# Reading the interface of a minibinder for a TLDc domain

The starting design is a 64-residue helical minibinder whose first two helices lie against strands and loops of a TLDc domain-containing protein from Adineta steineri. All structures and binding effects here are computed estimates that only experiments could confirm.

Target sequence: MAINLSHSSVADSIVVGDDESLHTVIPLPIPMIKSSTQKQLFIGNGTSLLSIENQHILNEFFGNKDQQWKLLYKASRDGFSSSDFHHHCDQKDATMTVIQSIGDTHLFGGYTSIPWTTCTGYKYDPTAFLFTLKSSSPIYYTIEPQYIDQAVLHRNDCGPCFGRGDLYISSNCNQNRNSSINFGNTYNTIAESSGKKHFTVREIEVYSILID

Starting design: MSKEATTNFQFELFLYASRNGISTRKVHKAYDENKDDFEAFKAAVKKLGISPEIVDKLLKEAEQ

In silico complex, binder last:
């Protein structure tokens, strides 16, 4: 299980489940967030798409279990157009994009070290990856070495785009079924996806890396 | 054709293939193998179900 791997150095020092109760040793009497270390890894304003377990899985995929991230963009808060995405996300640091489609509780997305822009073109990024977060089998999709110069596509008229069509988010993505997944073009060519290829977006959260 | 127009054409072709249930891997392969011969490229993707008229339309739009 990916969570167990992410806990190898942070070990189960705190056993915390999902809980409606308000109690802890922390000196704050205000509603408690559940935390194994009192640290938020993916920091935002309000409810996140990412459970604590999924936050640790993403940090394991990233390669730093203690990495913190800050919410830049949440589509239900900020708008679902391509211009809304670029307004909030362009010219920031490395980003982690998390997506939920209508009719599916599973999460998917991608990481890039390249700050987004509206300037049309593919970007070189040997560190980019895609992922799916399913409760029993989260998957990490590495970029193929021969395609590292096509890791992400920047365009002003779409949201985040990874690879040569591997992950594409349309403008106004909550109002159409034009967004798509076609893994295996630039990322992980071992197995073709047999799941949903086109979808309507329910939610997108984009987080920027926090560097001390 | 400019680098931007090439990128746009390639991307719109992938979107068309994806929307129409045509293998994006095969379309990408056809493009890589025939990038120096546009008529051979059109013939290759025609075998995949993408008409030459669609290819011409997407190219014209990418060059705008």
């Amino acid at each position: 299980m990916a969570i167990n791997l992410s806990h190898s150095s942070v070990a189960d020092s705190i056993v915390v489940g999902d809980d409606e109760s308000l109690h802890t040793v922390i000196p704050l009497p205000i509603p408690m967030i559940k935390s194994s270390t009192q640290k938020q890894l993916f920091i935002g304003n309000g409810t996140s798409l990412l459970s604590i377990e999924n936050q640790h899985i993403l940090n394991e995929f990233f390669g730093n279990k203690d990495q913190q991230w800050k919410l830049l963009y949440k589509a239900s808060r900020d708008g679902f157009s391509s211009s809304d995405f670029h307004h909030h996300c362009d010219q920031k640091d490395a980003t982690m994009t998390v997506i939920q489609s209508i009719g599916d509780t599973h999460l998917f997305g991608g990481y890039t070290s390249i700050p987004w822009t509206t300037c049309t073109g593919y970007k070189y990024d040997p560190t980019a990856f895609l992922f799916t977060l399913k409760s029993s089998s989260p998957i990490y999709y590495t970029i193929e070495p021969q395609y590292i110069d096509q890791a992400v596509l920047h365009r002003n008229d779409c949201g985040p785009c990874f690879g040569r069509g591997d992950l594409y988010i349309s403008s106004n993505c909550n109002q159409n079924r034009n967004s798509s997944i076609n893994f295996g073009n630039t990322y992980n060519t071992i197995a073709e996806s047999s799941g949903k290829k086109h979808f309507t977006v329910r939610e997108i959260e984009v987080y920027s890396i926090l560097i001390d | 054709m400019s680098k931007e127009a090439t990128t746009n054409f390639q991307f719109e072709l992938f979107l068309y293939a994806s929307r129409n249930g045509i293998s994006t891997r095969k379309v990408h392969k056809a493009y890589d193998e025939n990038k120096d011969d546009f008529e051979a490229f059109k013939a290759a993707v025609k075998k995949l179900g993408i008409s030459p008229e669609i290819v011409d339309k997407l190219l014209k739009e990418a060059e705008q």

On the binder's first helix, E4 and T7 rest against target T120, N8 and E12 pair with target R155, and F11 and L15 meet target Y168. Further along, S18 hydrogen-bonds to target N182 and H198. The second helix brings T24 and R25 to the target loop around N185, and H28 and D32 to target R164. Throughout, residues numbered above 100 are the target's.

Each candidate is compared with the parent sequence, meaning the best design so far. Its mutations carry forward only if it ranks higher.

1. Binder E4 rests on target T120, while R25 forms a salt bridge with E192 and hydrogen bonds with G184, N185 and T189. What does E4D/R25K do to binding? It is predicted to weaken it. The candidate has no reliable modelled placement. Both charges are conserved, so the loss may reflect shorter reach or the missing guanidinium group, which lets arginine bond to several partners at once.

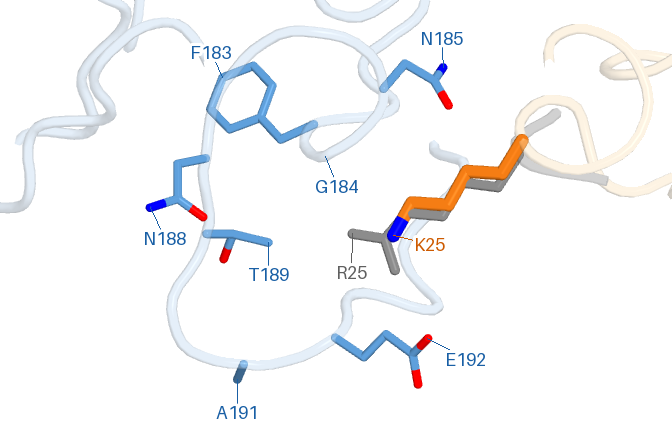
R25K beside target G184, N185, T189 and E192, with the old side chain gray, the new one orange and target residues blue. Throughout, dashed lines are the polar contacts of just the one model drawn; the text counts only contacts that most of the models share.

2. Binder F11 nestles among target L153, R155 and Y168, whereas R19 only grazes Y168, N178 and H198. Does F11Y/R19Y undermine what the parent sequence does well? Yes, predicted binding falls sharply. No dependable arrangement emerges. A hydroxyl at position 11 may be hard to bury, although the change at 19 could also contribute.

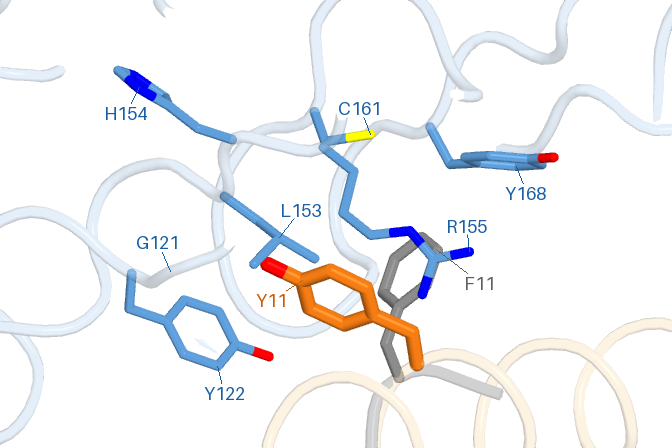
F11Y, laid onto the earlier pose, among target L153, R155 and Y168.

3. Binder N8 hydrogen-bonds to target R155, and E12 forms a salt bridge with the same arginine. Does N8V/E12L leave binding intact? No, it is expected to impair it severely. The new contacts are uncertain, but neither valine nor leucine has a side chain that can hydrogen-bond, so R155 probably loses its polar partners.

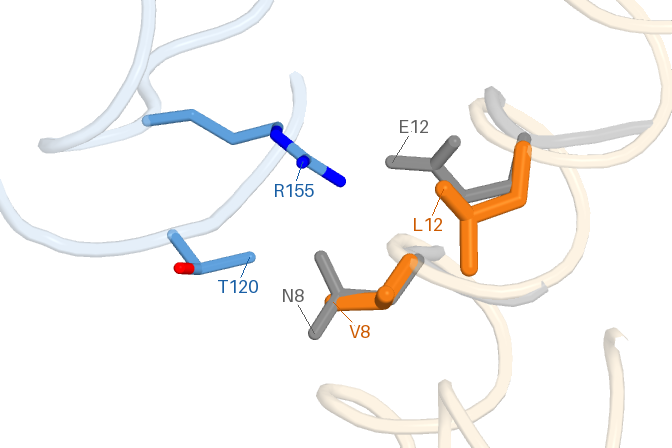
N8V/E12L, overlaid on the earlier pose, near target T120 and R155.

4. The same partners of target R155, binder N8 and E12, now become valine and tyrosine. Does the N8V/E12Y variant hold the target more tightly? Seemingly not; its modelled grip loosens greatly. It too lacks a settled position. Suspicion falls on N8V, which it shares with the previous candidate, but neither tests that mutation alone.

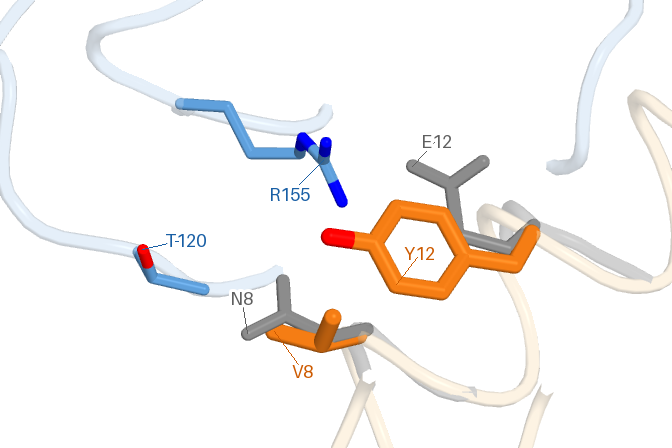
N8V/E12Y, placed on the earlier pose, near target T120 and R155.

5. Binder L15 lies against target Y168, and T24 hydrogen-bonds to target N185. Is L15F/T24H a neutral change for binding? No, it is computed to be highly detrimental. How this candidate would sit is unclear. Both mutations put rings in place of smaller side chains, which could crowd the interface, and histidine may not reproduce threonine's bond.

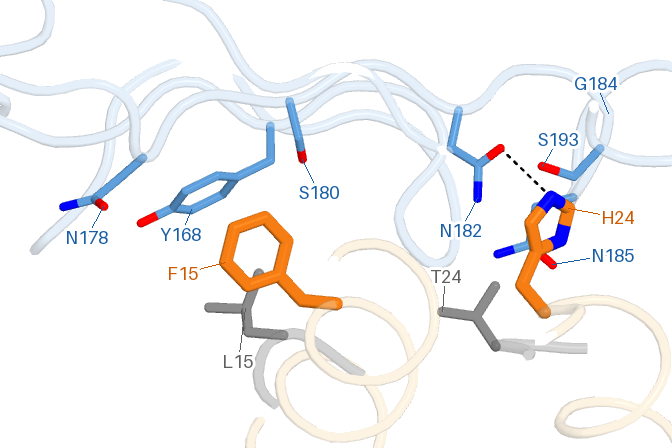
L15F/T24H with target Y168, S180, N182 and N185.

6. Binder N8 hydrogen-bonds to target R155, and S18 to target N182 and H198. True or false: N8Y/S18L would cost the binder some of its binding. True, much of the predicted binding is lost. No convincing complex results. Two compact polar residues give way to bulky ones, plausibly sacrificing hydrogen bonds and holding the first helix off the surface.

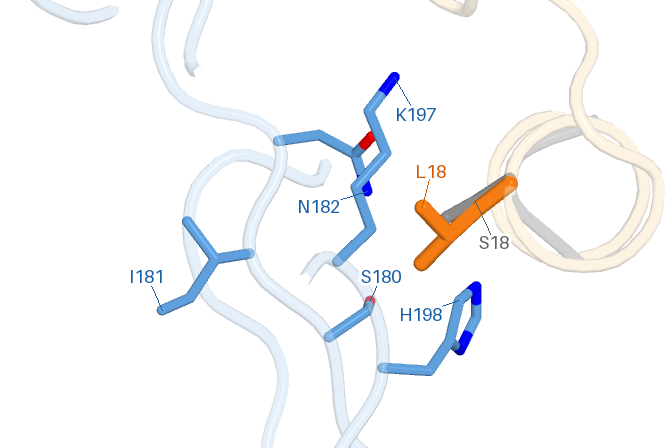
S18L, superimposed on the earlier pose, near target S180, N182 and H198.

7. Binder F11 contacts target L153, R155 and Y168, while F14 just brushes R164. What does F11I/F14Q do to binding? It weakens predicted binding drastically. The binder's placement is unresolved. Isoleucine keeps position 11 hydrophobic but lacks a flat face, so ring shape may matter there, though the ring at 14 disappears at the same time.

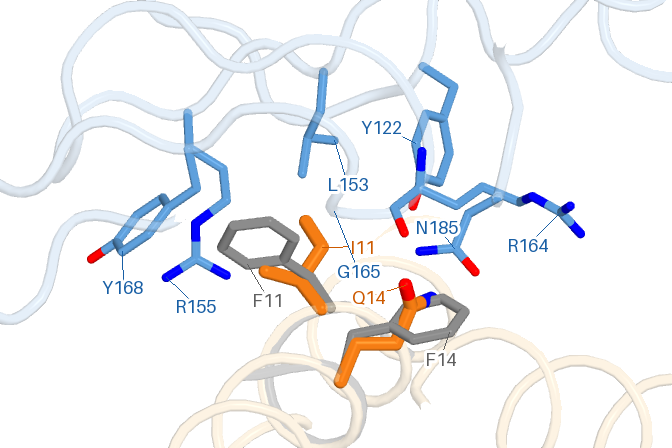
F11I/F14Q, laid onto the earlier pose, with target L153, R155, R164 and Y168.

8. Binder F38 and L59 sit on the third and fourth helices, and neither keeps up any contact with the target. Does F38Y/L59K undermine what the parent sequence does well? No, it builds on it, with better predicted binding, and becomes the parent sequence. Y38 and K59 also stay off the target, so their contacts do not explain the gain. The more polar side chains might suit the binder's own fold or surface.

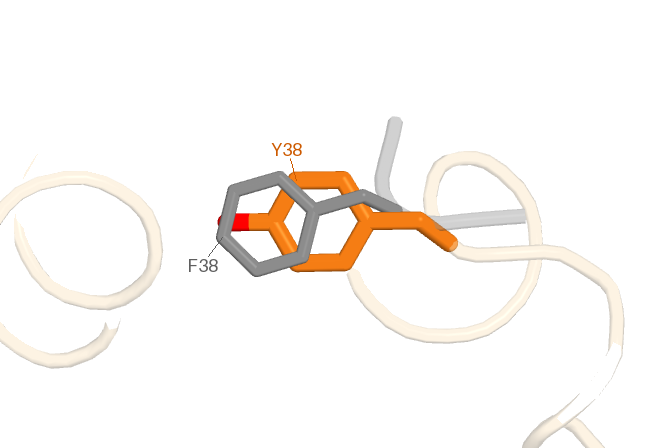
F38Y, with no target residue close enough to be drawn.

9. Binder R19 lightly touches target N178 and H198, and D32 forms a salt bridge with target R164. Does R19V/D32R leave binding intact? No, computed binding is badly impaired. There is no trustworthy structure to inspect, but reversing the charge at 32 would set one arginine against another. That repulsion is a likely cause, with R19V's share unknown.

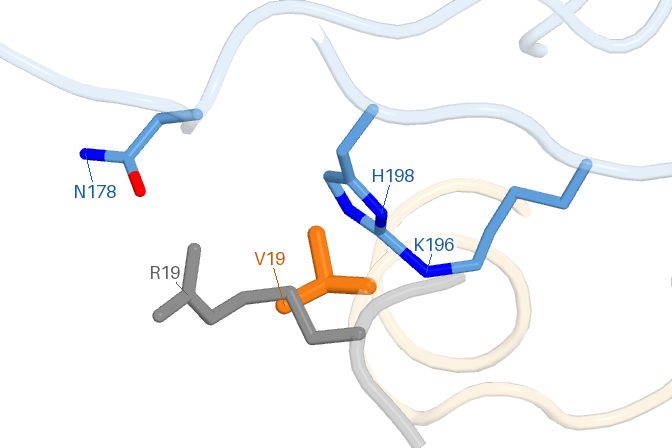
R19V near target N178, K196 and H198.

10. In the current parent sequence, F14 lies against target G165, Y168 and N182, while R25 touches E192 and bonds through its backbone to N185. Does the F14Q/R25N variant hold on more tightly? Seemingly not; its predicted grip is far looser. It finds no well-defined position. Glutamine presumably cannot replace the ring's broad packing surface, and asparagine may fall short of E192.

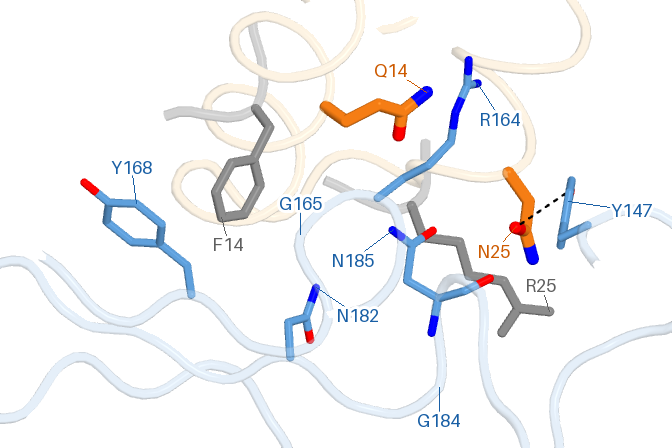
F14Q/R25N with target G165, Y168, N182 and N185.

11. Binder L15 leans on target Y168, and D32 pairs with the charge of target R164. Is L15Y/D32L neutral as far as binding goes? No, it is predicted to be very harmful. The resulting geometry is uncertain. Leucine cannot keep the salt bridge, and tyrosine, like phenylalanine earlier, may be too large for position 15.

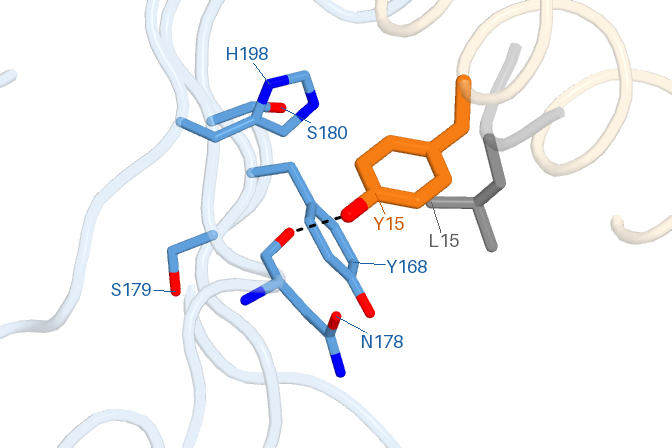
L15Y near target Y168, N178 and S180.

12. Binder E12 now only skims target R155, while H28 lies against R164 and N185 and hydrogen-bonds to the R164 backbone. True or false: E12F/H28F would cost the binder some binding. False; it gains predicted binding, and both mutations join F38Y/L59K in the parent sequence. F12 still only skims R155, and F28 keeps the packing without the hydrogen bond. Elsewhere, T7 gains contact with target G121, Q10 bonds to Q150 and D32 to Y147, while S18 loses its bond to N182. A nonpolar ring at 28 may seat the helices better, but either mutation could be responsible.

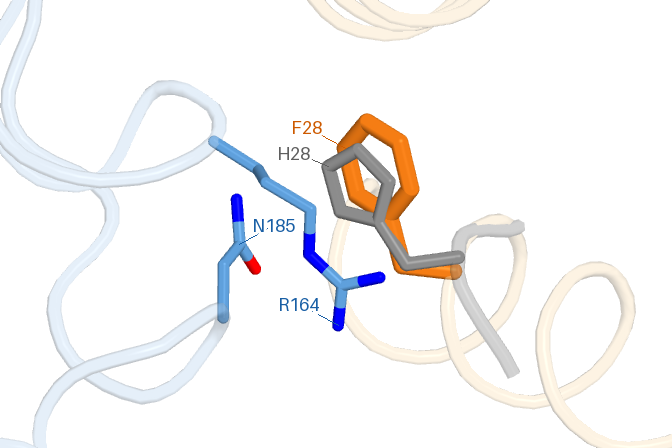
H28F beside target R164 and N185.

13. Binder T7 fits against target G121 and Y122, and Q10 hydrogen-bonds to Y122 and Q150. What does T7Y/Q10L do to binding? It is expected to weaken it greatly. No clear binding arrangement appears. Tyrosine may be too big for so close an approach to the target strand, and leucine cannot make glutamine's hydrogen bonds.

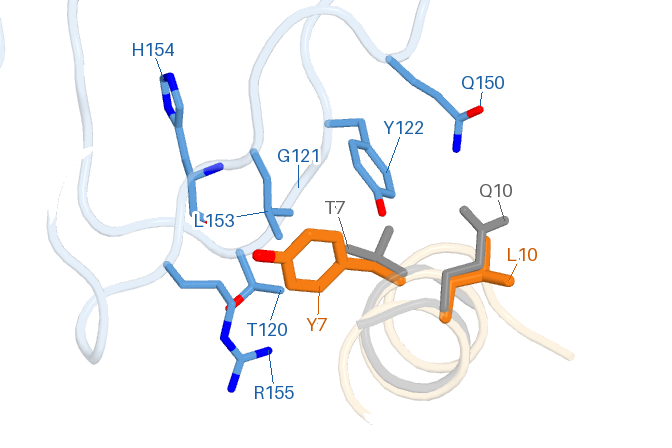
T7Y/Q10L, overlaid on the earlier pose, with target G121, Y122 and Q150.

14. Binder T7 meets target G121 and Y122, and F11, one helical turn along, meets L153, R155 and Y168. Does T7Y/F11K undermine the parent sequence's strengths? Yes, modelled binding suffers heavily. The new contacts cannot be read with confidence. Besides possible crowding at 7, lysine would bring a charge close to R155 where an aromatic ring used to fit.

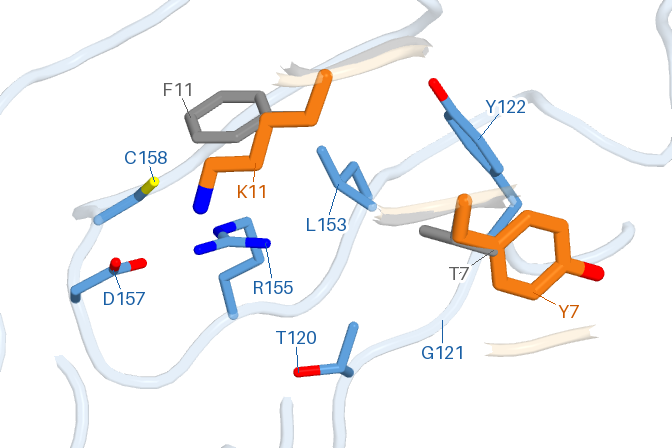
T7Y/F11K, placed on the earlier pose, with target G121, Y122, L153 and R155.

15. Binder E4 touches target T120, and F14 covers target G165 and Y168. Does E4P/F14H leave binding intact? No, predicted binding drops steeply. The complex is poorly defined. Proline could disturb the start of the helix, while histidine, like glutamine before it, may be too polar for position 14.

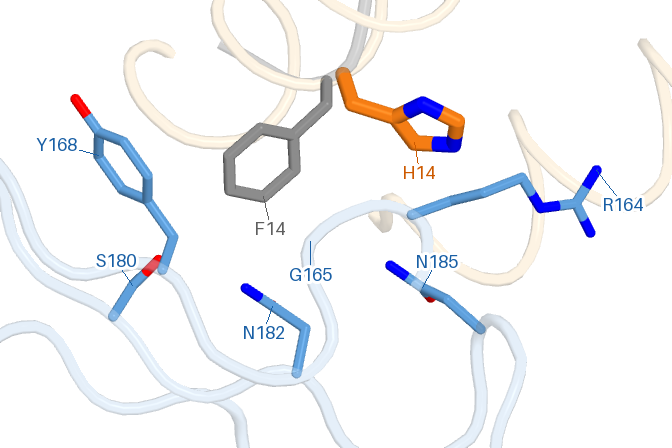
F14H, superimposed on the earlier pose, near target G165, Y168 and N182.

16. Binder Q10 hydrogen-bonds to target Y122 and Q150, while D32 touches and bonds to Y147 and forms a salt bridge with R164. Does the Q10E/D32L variant hold the target more tightly? Seemingly not; its computed grip loosens. E10 keeps only the bond to Q150, and L32 only the packing against Y147. Binder R25 gains contact with E192 and a bond to the T189 backbone, apparently too little to offset the lost polar interactions.

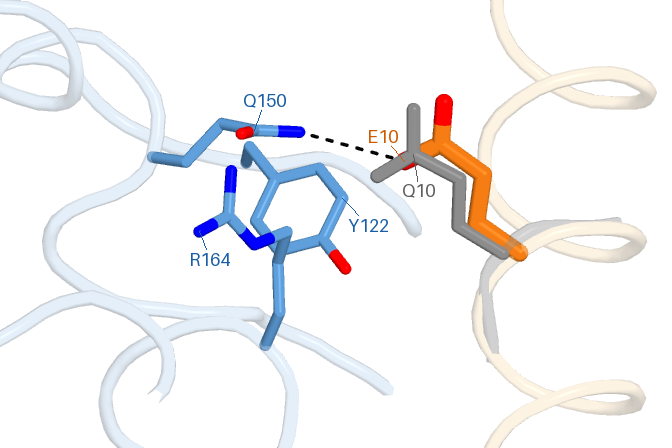
Q10E with target Y122, Q150 and R164.

17. Binder T7 sits against target G121 and Y122, and D32 engages Y147 and R164. Is T7Y/D32N a neutral change for binding? No, the predicted damage is large. The binder has no assured placement. Asparagine keeps aspartate's shape but lacks the charge for a salt bridge. Every candidate carrying T7Y fares far worse, which suggests crowding, though that mutation never appears alone.

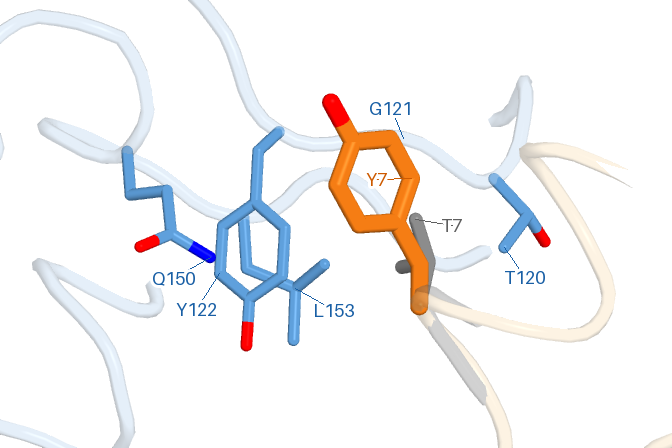
T7Y, laid onto the earlier pose, near target T120, G121 and Y122.

18. Binder G21, in the loop between the first two helices, grazes target K196, and F28 rests on R164 and N185. True or false: G21R/F28Y would cost the binder some binding. True, predicted binding is reduced. R21 makes no lasting target contact and Y28 keeps the same partners, so the contacts offer little explanation. The loop may need glycine's flexibility, or the added hydroxyl may be poorly accommodated.

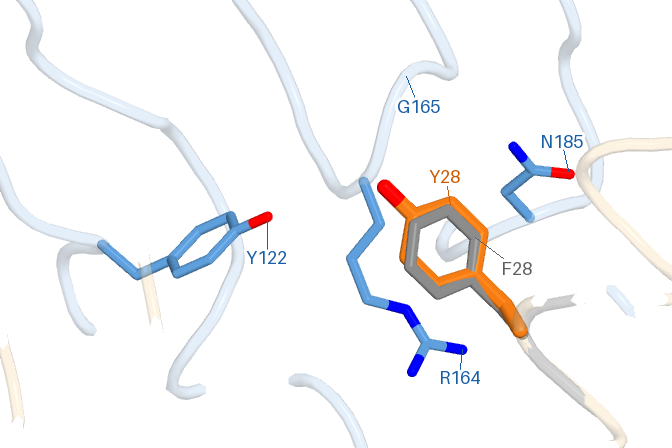
F28Y beside target R164 and N185.

The best design overall is candidate 12, which carries E12F/H28F/F38Y/L59K. It is predicted to bind far better than the starting design, and its interface is modelled with confidence.

Final design: MSKEATTNFQFFLFLYASRNGISTRKVFKAYDENKDDYEAFKAAVKKLGISPEIVDKLKKEAEQ

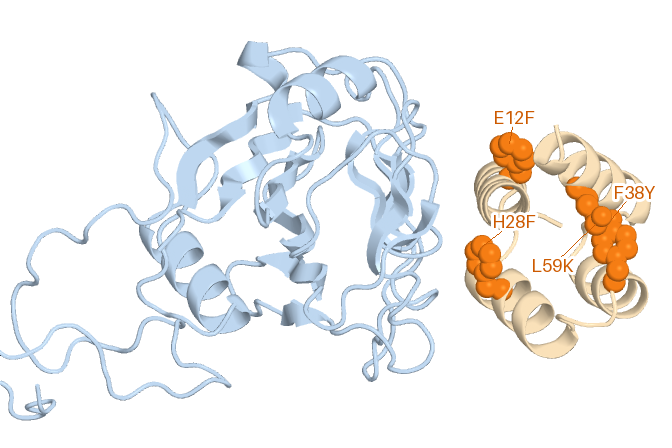
The whole final complex, with the target pale blue, the binder pale orange and side chains that differ from the start as orange spheres.

What does this target want from a binder? Because mutations come in pairs, preferences at single positions are inferences. On the first helix, the predictions favor a hydrophobic center of F11, F14 and L15 around target Y168, with F11 also reaching L153 and R155. Polar residues flank it: a small T7 against G121 and Y122, N8 bonding to R155, Q10 to Y122 and Q150, and S18 to H198.

On the second helix, they favor T24 and R25 at the target's N185 loop, phenylalanine at 28 against R164 and N185, and a negatively charged D32 for R164 and Y147. Position 12 need not stay acidic in the final background, and Y38 and K59 help as a pair from outside the interface.

The predictions argue against extra bulk at binder positions 7, 15 and 18, and against replacing the phenylalanines at 11 and 14, particularly with polar or charged residues. They also discourage giving up the hydrogen bonds at 8 and 10, or removing or reversing the charge at 32.